The target was a HIRAN domain-containing protein from Bacillota.

Target sequence, possibly a single domain of the protein: MTKTTKSRLMTIANKLVGKGYNRRTAMLKAWVIAKAERLSVRIAGTSFNRRQSVLKAMESKPAVLKLKHESTNAADRNAVSLWAFPEGAKGFYRIGYLPKAVAYVIAPLLDKGETLSLDRLNIIDTNTAGFKLGARLMLAV

Starting antibody Fv, with VH and VL each numbered sequentially: VH: QITLKESGPTLVKPTQTLTLTCTFSGFSLNTGNVGVSWIRQPPGKALEWLASIYRRDLKLYNPSLKSRLTVTKDTSKNQVVLTMTNMDPVDTATYYCARNEGHYFAYWGQGTLVTVSS VL: DIQMTQSPSSLSTSVGDRVTITCRASQDIDDFLAWYQQKPGKAPKLLIYDASVLQSGVASRFSGSGSGTDFTFTISSLQPEDVATYFCQQGKGTAPTFGQGTKLEIK

The two are predicted to dock like this:
Amino acid sequence: MTKTTKSRLMTIANKLVGKGYNRRTAMLKAWVIAKAERLSVRIAGTSFNRRQSVLKAMESKPAVLKLKHESTNAADRNAVSLWAFPEGAKGFYRIGYLPKAVAYVIAPLLDKGETLSLDRLNIIDTNTAGFKLGARLMLAV
Amino acid sequence: QITLKESGPTLVKPTQTLTLTCTFSGFSLNTGNVGVSWIRQPPGKALEWLASIYRRDLKLYNPSLKSRLTVTKDTSKNQVVLTMTNMDPVDTATYYCARNEGHYFAYWGQGTLVTVSS
Amino acid sequence: DIQMTQSPSSLSTSVGDRVTITCRASQDIDDFLAWYQQKPGKAPKLLIYDASVLQSGVASRFSGSGSGTDFTFTISSLQPEDVATYFCQQGKGTAPTFGQGTKLEIK
Repeated sequence: MTKTTKSRLMTIANKLVGKGYNRRTAMLKAWVIAKAERLSVRIAGTSFNRRQSVLKAMESKPAVLKLKHESTNAADRNAVSLWAFPEGAKGFYRIGYLPKAVAYVIAPLLDKGETLSLDRLNIIDTNTAGFKLGARLMLAV
Repeated sequence: QITLKESGPTLVKPTQTLTLTCTFSGFSLNTGNVGVSWIRQPPGKALEWLASIYRRDLKLYNPSLKSRLTVTKDTSKNQVVLTMTNMDPVDTATYYCARNEGHYFAYWGQGTLVTVSS
Repeated sequence: DIQMTQSPSSLSTSVGDRVTITCRASQDIDDFLAWYQQKPGKAPKLLIYDASVLQSGVASRFSGSGSGTDFTFTISSLQPEDVATYFCQQGKGTAPTFGQGTKLEIK
């Protein structure tokens, strides 16, 4: 683990302790995020047709991005959705979700009103029958 | 610490073009979720969003005012500039710049009152 | 544009009372709804975003609820410093739009 990664880990861990996590738990969660200087994650749930149309538009147009903690999600109370507003669209559309392990760490930060950096959303070809596009989000804490 | 401050003329004659500058610090326009917006409030009336600017020069405008508005940025100076053409007395308002995440405005400048009169 | 209609337009209550303000959107905005407080001569202050999430540094007596088109803002126990005008704002559509405001006063 690099010197920069260790410093970032401590910064994230201290934020989590400030949110009420015990130190051991905060350090374990912070380690997942700090392992890379920026966290690159595959967005889950992009296969639905409505989301595919939005992803297609984003191949050629910039978009405003937003994460939302969906605290009422019965399957996962830490669910974090990604929304996008491509240039020329009628507003924000849900395009998918953060992976469960990442959402577990990110949801408490969103609840405290912290702004994360959503640096880039890369549209990828999944080469999956019936599903052509996916997305990877580059984010930083 | 995030701060924003509006600057520009406080008195403009009808038909003239208004140019306002927002100077900000404590952040930059380098992520896909953070923008700078212009919002105005006529005396005693509701807030009205005018324009937003994001990284990669992504710009959004209020559709009812789009033909009169231009927003630009100078990232080296941490400035955003609003230009509004053909000013009219009904455009008299306090003009704010604000930092937004998505379409929510958590950080505001103090505002500047712009009066449009002969 | 998505229109936001607030109710009531003004309200006068006593310190310690529960305050409720409602906001209705002209179309479905999911939970893309914010509440602001504005005191005379000051910029608005964001209190709640995403319908129910309290902004950092905001007192816990403020809360919000709702989704779709109908939203509620609540102050659980009114304090003297809460005298202000309160606005809702939708952030879902092409243009964010604001309610006309509710002026809150103490009797």

All structures and outcomes here reflect a model's prediction of the interface, and none was measured at the bench.

## Step 1: VH L60E and VL D31E

With VH L60E and VL D31E, the modelled interaction became far weaker. VH Leu60, in CDR-H2, had rested against target Phe85, and VL Asp31, in CDR-L1, had formed a salt bridge with target Lys68. The variant could not be placed reliably, so its contacts were unknown. Putting a carboxylate against an aromatic ring seemed more costly than lengthening an existing acid, but the changes were not tested separately. The starting design remained the running best.

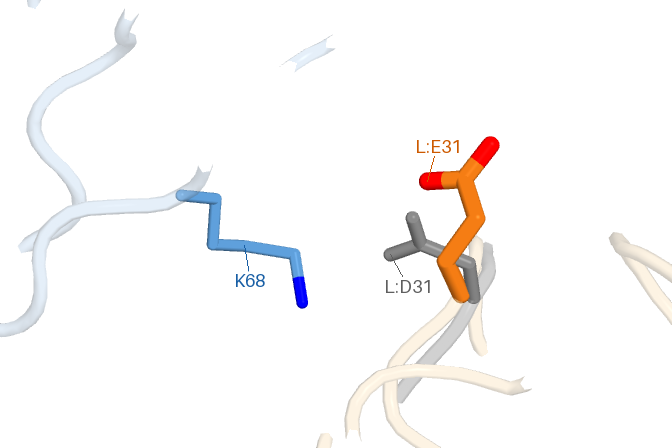
VL D31E is overlaid on the earlier pose beside target Lys68, with the old side chain gray, the new one orange and the target blue. These views use one predicted model apiece and draw its polar contacts as dashes; the text follows the consensus of the predictions, so the two can differ.

## Step 2: VH L58M

VH L58M strengthened the modelled interaction and was carried forward. Leucine at this CDR-H2 position had touched target Pro62, Ala63 and Glu87. Methionine kept all three and added target Val64, while nearby VH Arg56 came to lie against target Pro62. The longer, unbranched side chain probably followed this largely nonpolar surface more closely.

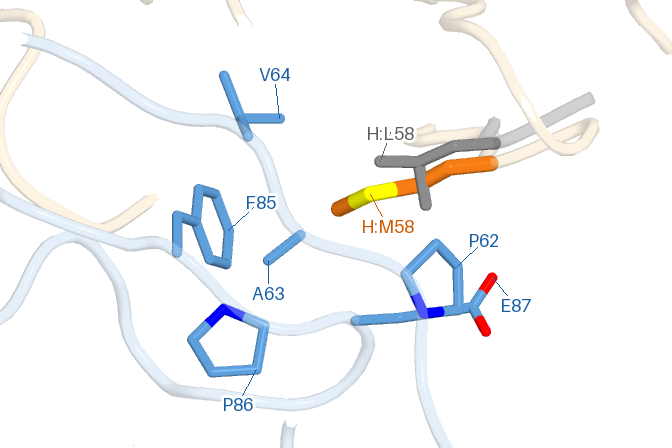
VH L58M is shown with target Pro62, Ala63, Val64 and Glu87.

## Step 3: VH G32L and VL T94S

Together, VH G32L and VL T94S were expected to enhance affinity, and both entered the running best. VH Gly32, in CDR-H1, had made backbone-to-backbone hydrogen bonds with the target strand residues Leu65 and Leu118. Leucine preserved these and added packing against target Leu65, Asp119 and Arg120, apparently filling space that glycine left empty.

In CDR-L3, VL Thr94 had only grazed target Lys90 in the preceding design. The smaller serine sat against target Phe85 and Lys90 and regained a backbone hydrogen bond with Lys90 seen at the start. Either change, or both, could have supplied the gain.

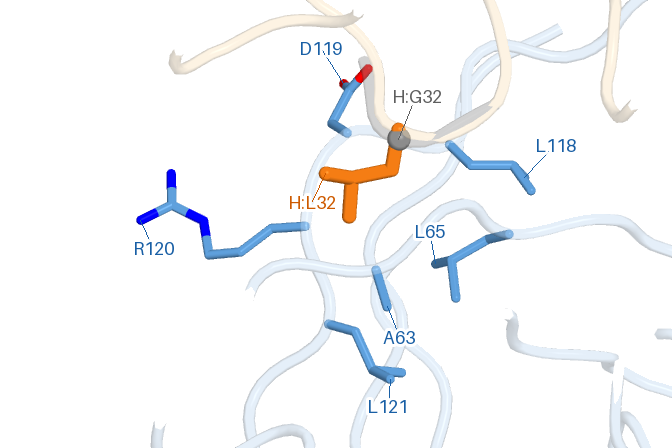
VH G32L is shown among target Leu65, Leu118, Asp119 and Arg120.

## Step 4: VH N33Y and VL D50E

The combination of VH N33Y and VL D50E greatly weakened the modelled interaction and was dropped. VH Asn33, in CDR-H1, had hydrogen-bonded to the backbone of target Leu116 and Leu118. VL Asp50, in CDR-L2, had formed salt bridges with target Lys66 and Lys68. No dependable pose emerged for the variant. Tyrosine probably could not stand in for the compact amide, and the longer glutamate may have fitted poorly between the lysines.

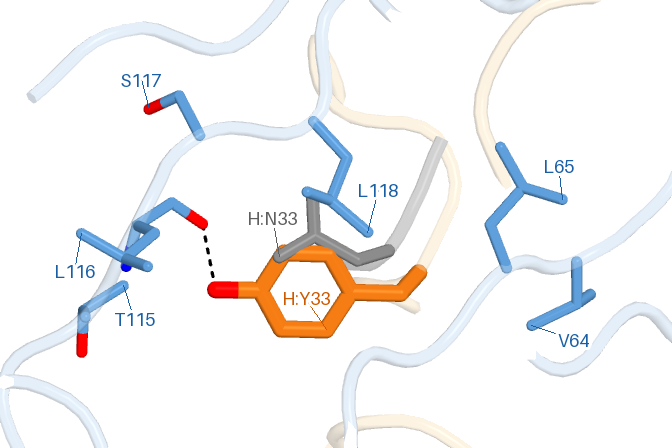
VH N33Y is shown near target Leu65, Leu116, Ser117 and Leu118.

## Step 5: VH N33D and VL K92L/G93R

VH N33D with VL K92L/G93R was expected to reduce affinity sharply, so the running best stood. VH Asp33 still touched target Leu118 but lost the hydrogen bonds to the Leu116 and Leu118 backbone. Aspartate resembles asparagine in shape but lacks its hydrogen-bond donor, which offered a plausible explanation.

In CDR-L3, VL Leu92 kept the backbone bond with target Phe92 but lost the packing that lysine had provided. VL Arg93 only brushed the target, and VL Asp30 gained a salt bridge with target Arg94. The loss could not be assigned to one change.

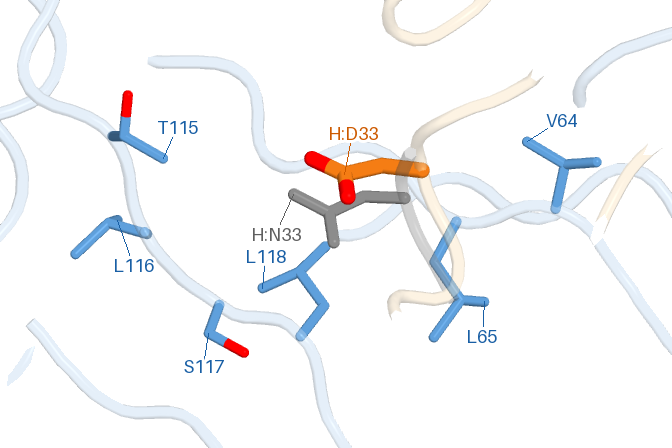
VH N33D is shown alongside the target segment from Thr115 to Leu118.

## Step 6: VL V53I

VL V53I left the modelled interaction about the same and was not kept. Valine and isoleucine at this CDR-L2 position both lay against target Asp111, and the extra carbon found no new partner.

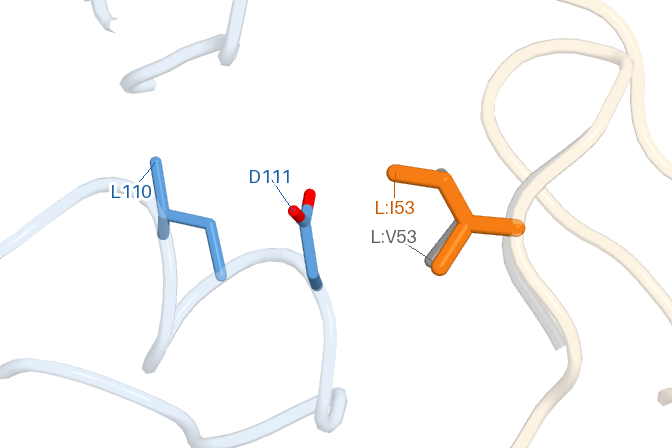
VL V53I is shown next to target Leu110 and Asp111.

## Step 7: VH T31Y/N33I

A much weaker modelled interaction followed VH T31Y/N33I, and the pair was discarded. In CDR-H1, VH Tyr31 contacted target Ser117 as threonine had. VH Ile33, however, lost the bonds to the target backbone and only skimmed target Val64, Leu65, Lys66 and Leu116. Aromatic, acidic and aliphatic replacements for VH Asn33 had now all accompanied large losses. That suggested a need for its amide, although none had been tried alone.

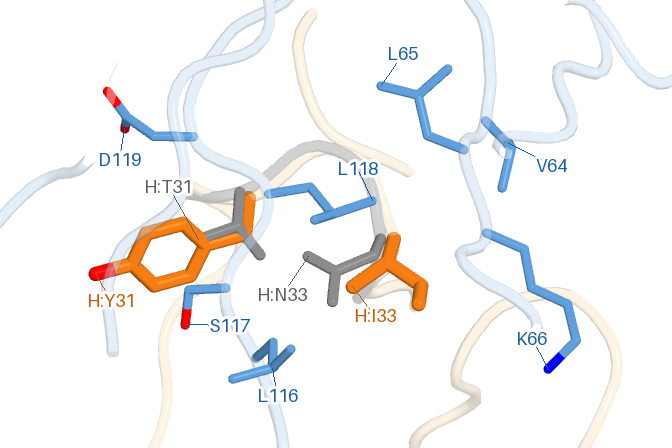
VH T31Y/N33I is shown with target Val64 to Lys66 and Leu116 to Asp119.

## Step 8: VH L32Y

Predicted affinity was essentially unchanged by VH L32Y, so leucine stayed. Tyrosine retained the backbone bonds with target Leu65 and Leu118 and extended its packing to target Leu118 and Leu121. Elsewhere, VH Arg56 recovered a contact with target Pro62 that had lapsed in step 3, while VH Arg55 lost its hydrogen bond to the backbone of target Asp119. These gains and losses may have cancelled.

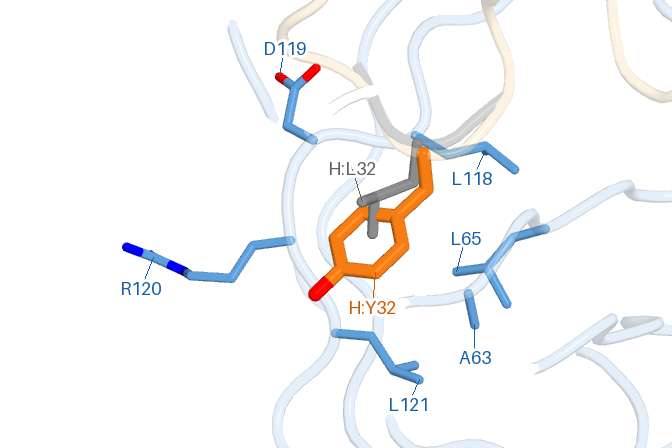
VH L32Y is shown with target Leu65 and Leu118 to Leu121.

## Step 9: VL F32R/Y49R

VL F32R/Y49R made the modelled interaction far weaker and was set aside. VL Phe32, in CDR-L1, had nestled among target Lys66, Lys68, Trp83 and Phe92. The framework residue VL Tyr49 had hydrogen-bonded to the backbone of target Leu110 and touched target Gly113. The variant's placement was too uncertain to read contacts from. Removing aromatic packing while adding positive charge near the target lysines was a likely cause.

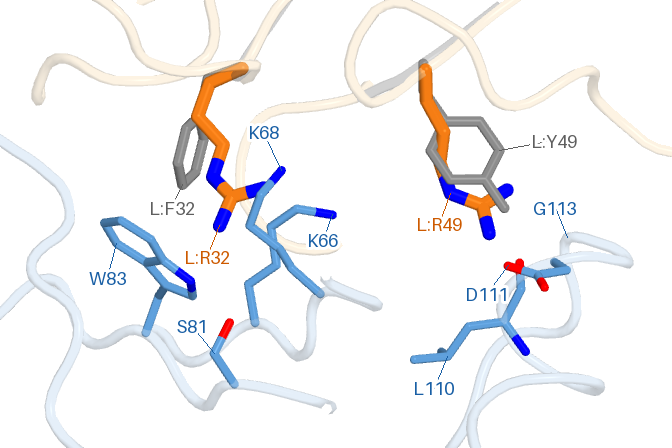
VL F32R/Y49R is overlaid on the earlier pose with target Lys66, Lys68, Trp83, Leu110 and Gly113.

## Step 10: VH H103L

The modelled interaction held steady with VH H103L, and histidine was retained. Both residues at this CDR-H3 position packed against target Phe85 and Phe92, suggesting that covering these rings mattered more than histidine's polar atoms.

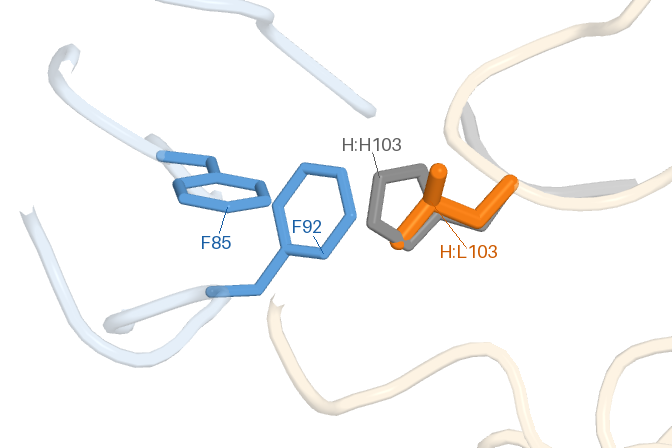
VH H103L is shown with target Phe85 and Phe92.

## Step 11: VL D31W

VL D31W was expected to leave affinity much as it was, and was not adopted. The salt bridge from VL Asp31 to target Lys68 gave way to tryptophan packing against target Lys68, Glu70 and Trp83, while VL Phe32 lost its contact with Lys68. The broad ring apparently made up for the lost charge pair without bettering it. This tolerance also pointed toward VH L60E as the likelier problem in step 1.

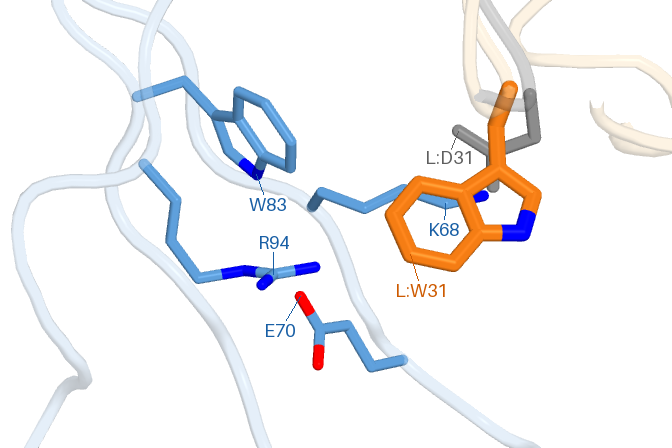
VL D31W is shown among target Lys68, Glu70, Trp83 and Arg94.

## Step 12: VH T31K/R56Y and VL Y49Q

The modelled interaction grew stronger with VH T31K/R56Y and VL Y49Q, and this variant became the running best. Where threonine had simply touched target Ser117, VH Lys31 also hydrogen-bonded to it and reached target Asp119 to form a salt bridge. In CDR-H2, VH Arg56 had lacked a stable contact, whereas tyrosine settled against target Pro62, a common pairing of an aromatic ring with proline.

VL Gln49 gave up tyrosine's bond to the target Leu110 backbone and made only glancing contact with target Lys66 and Gly113. The VH gains plausibly outweighed this, though no change was isolated.

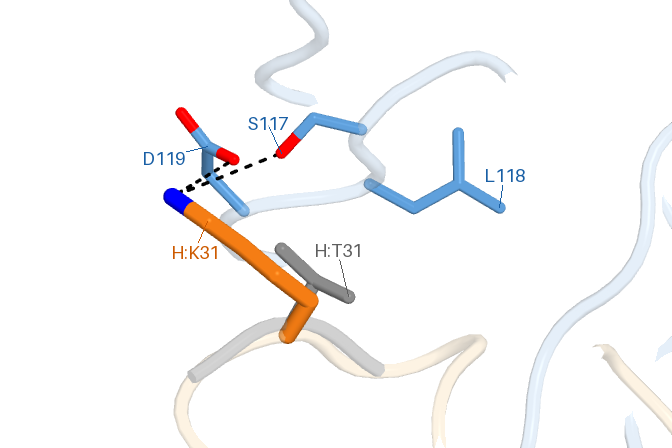
VH T31K is shown with target Ser117, Leu118 and Asp119.

## Step 13: VH M58K

A large reduction in affinity was expected from VH M58K, so methionine remained. Lysine still touched target Pro62, Ala63 and Val64, but lost contact with target Glu87 despite their opposite charges. VH Lys31 also lost its hydrogen bond to target Ser117 and its packing and salt bridge with target Asp119. An unpaired charge on the nonpolar patch may have been costly and shifted the neighbouring loop.

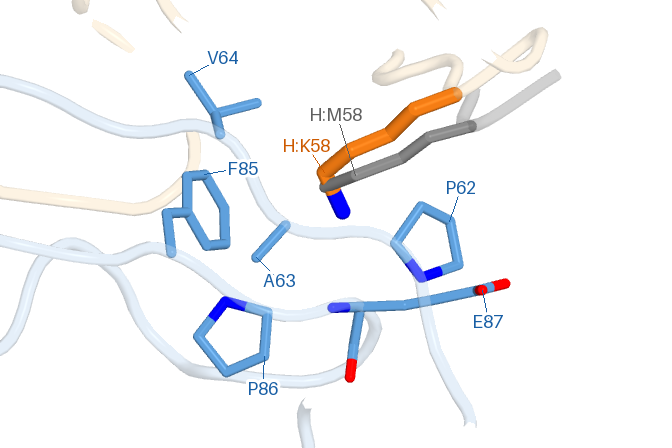
VH M58K is shown near target Pro62, Ala63, Val64 and Glu87.

## Step 14: VL G93R

On its own, VL G93R made no appreciable difference to the modelled interaction and was not carried forward. Like glycine, arginine at this CDR-L3 position hardly met target Lys90 and Gly91. Packing was lost between VH Tyr104 and target Lys66 and between VL Ser94 and target Lys90, without evident cost. The drop in step 5 therefore more likely came from VH N33D, VL K92L or both.

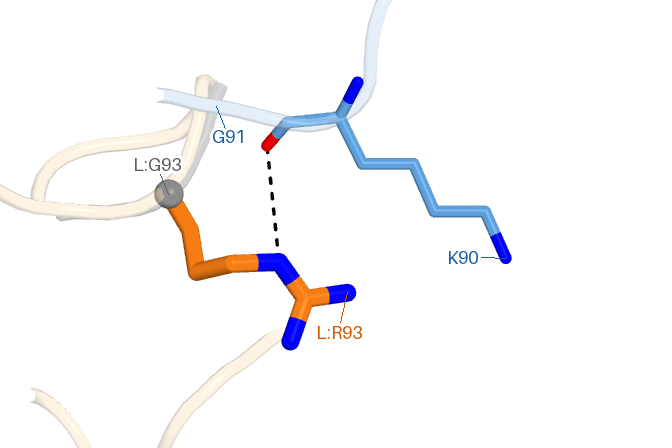
VL G93R is shown beside target Lys90 and Gly91.

## The final design

The best design overall came from step 12 and carried VH T31K/G32L/R56Y/L58M and VL Y49Q/T94S. Its modelled interaction was far stronger than that of the starting design, and its interface was predicted with confidence.

Final sequence: VH: QITLKESGPTLVKPTQTLTLTCTFSGFSLNKLNVGVSWIRQPPGKALEWLASIYRYDMKLYNPSLKSRLTVTKDTSKNQVVLTMTNMDPVDTATYYCARNEGHYFAYWGQGTLVTVSS VL: DIQMTQSPSSLSTSVGDRVTITCRASQDIDDFLAWYQQKPGKAPKLLIQDASVLQSGVASRFSGSGSGTDFTFTISSLQPEDVATYFCQQGKGSAPTFGQGTKLEIK

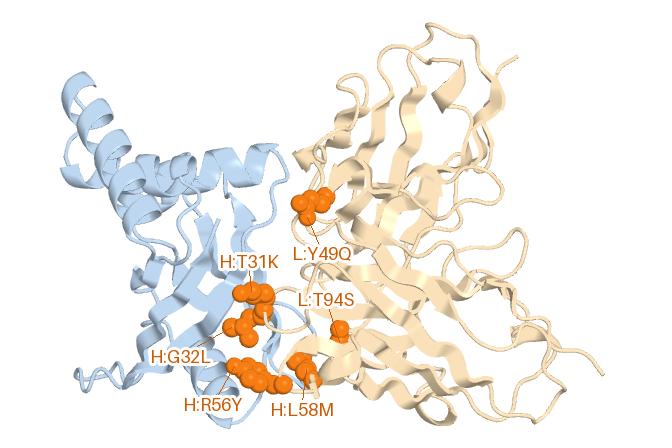
The whole final complex is shown with the target pale blue, the binder pale orange and the side chains that differ from the start as orange spheres.

## What the predictions favored

The predictions favored a CDR-H1 hydrogen-bonded to the target backbone at Leu65, Leu116 and Leu118, through the main chain of VH position 32 and the amide of VH Asn33. Leucine or tyrosine suited VH position 32, and lysine at VH position 31 complemented target Asp119. The target patch from Pro62 to Val64 was best covered by flexible, nonpolar VH Met58, flanked by VH Tyr54 and Tyr56.

Target Phe85 and Phe92 were matched by hydrophobic or aromatic side chains at VH positions 60 and 103 and VL position 32, with a small serine fitting at VL position 94. Target Lys66 and Lys68 were paired with acidic VL Asp50.

The clearest thing to avoid was lysine at VH position 58. Combined changes also argued against replacing VH Asn33, placing an acid against target Phe85, or trading VL aromatics for arginines near the target lysines. Extra bulk at VL positions 31, 53 and 93 was tolerated but brought no predicted gain.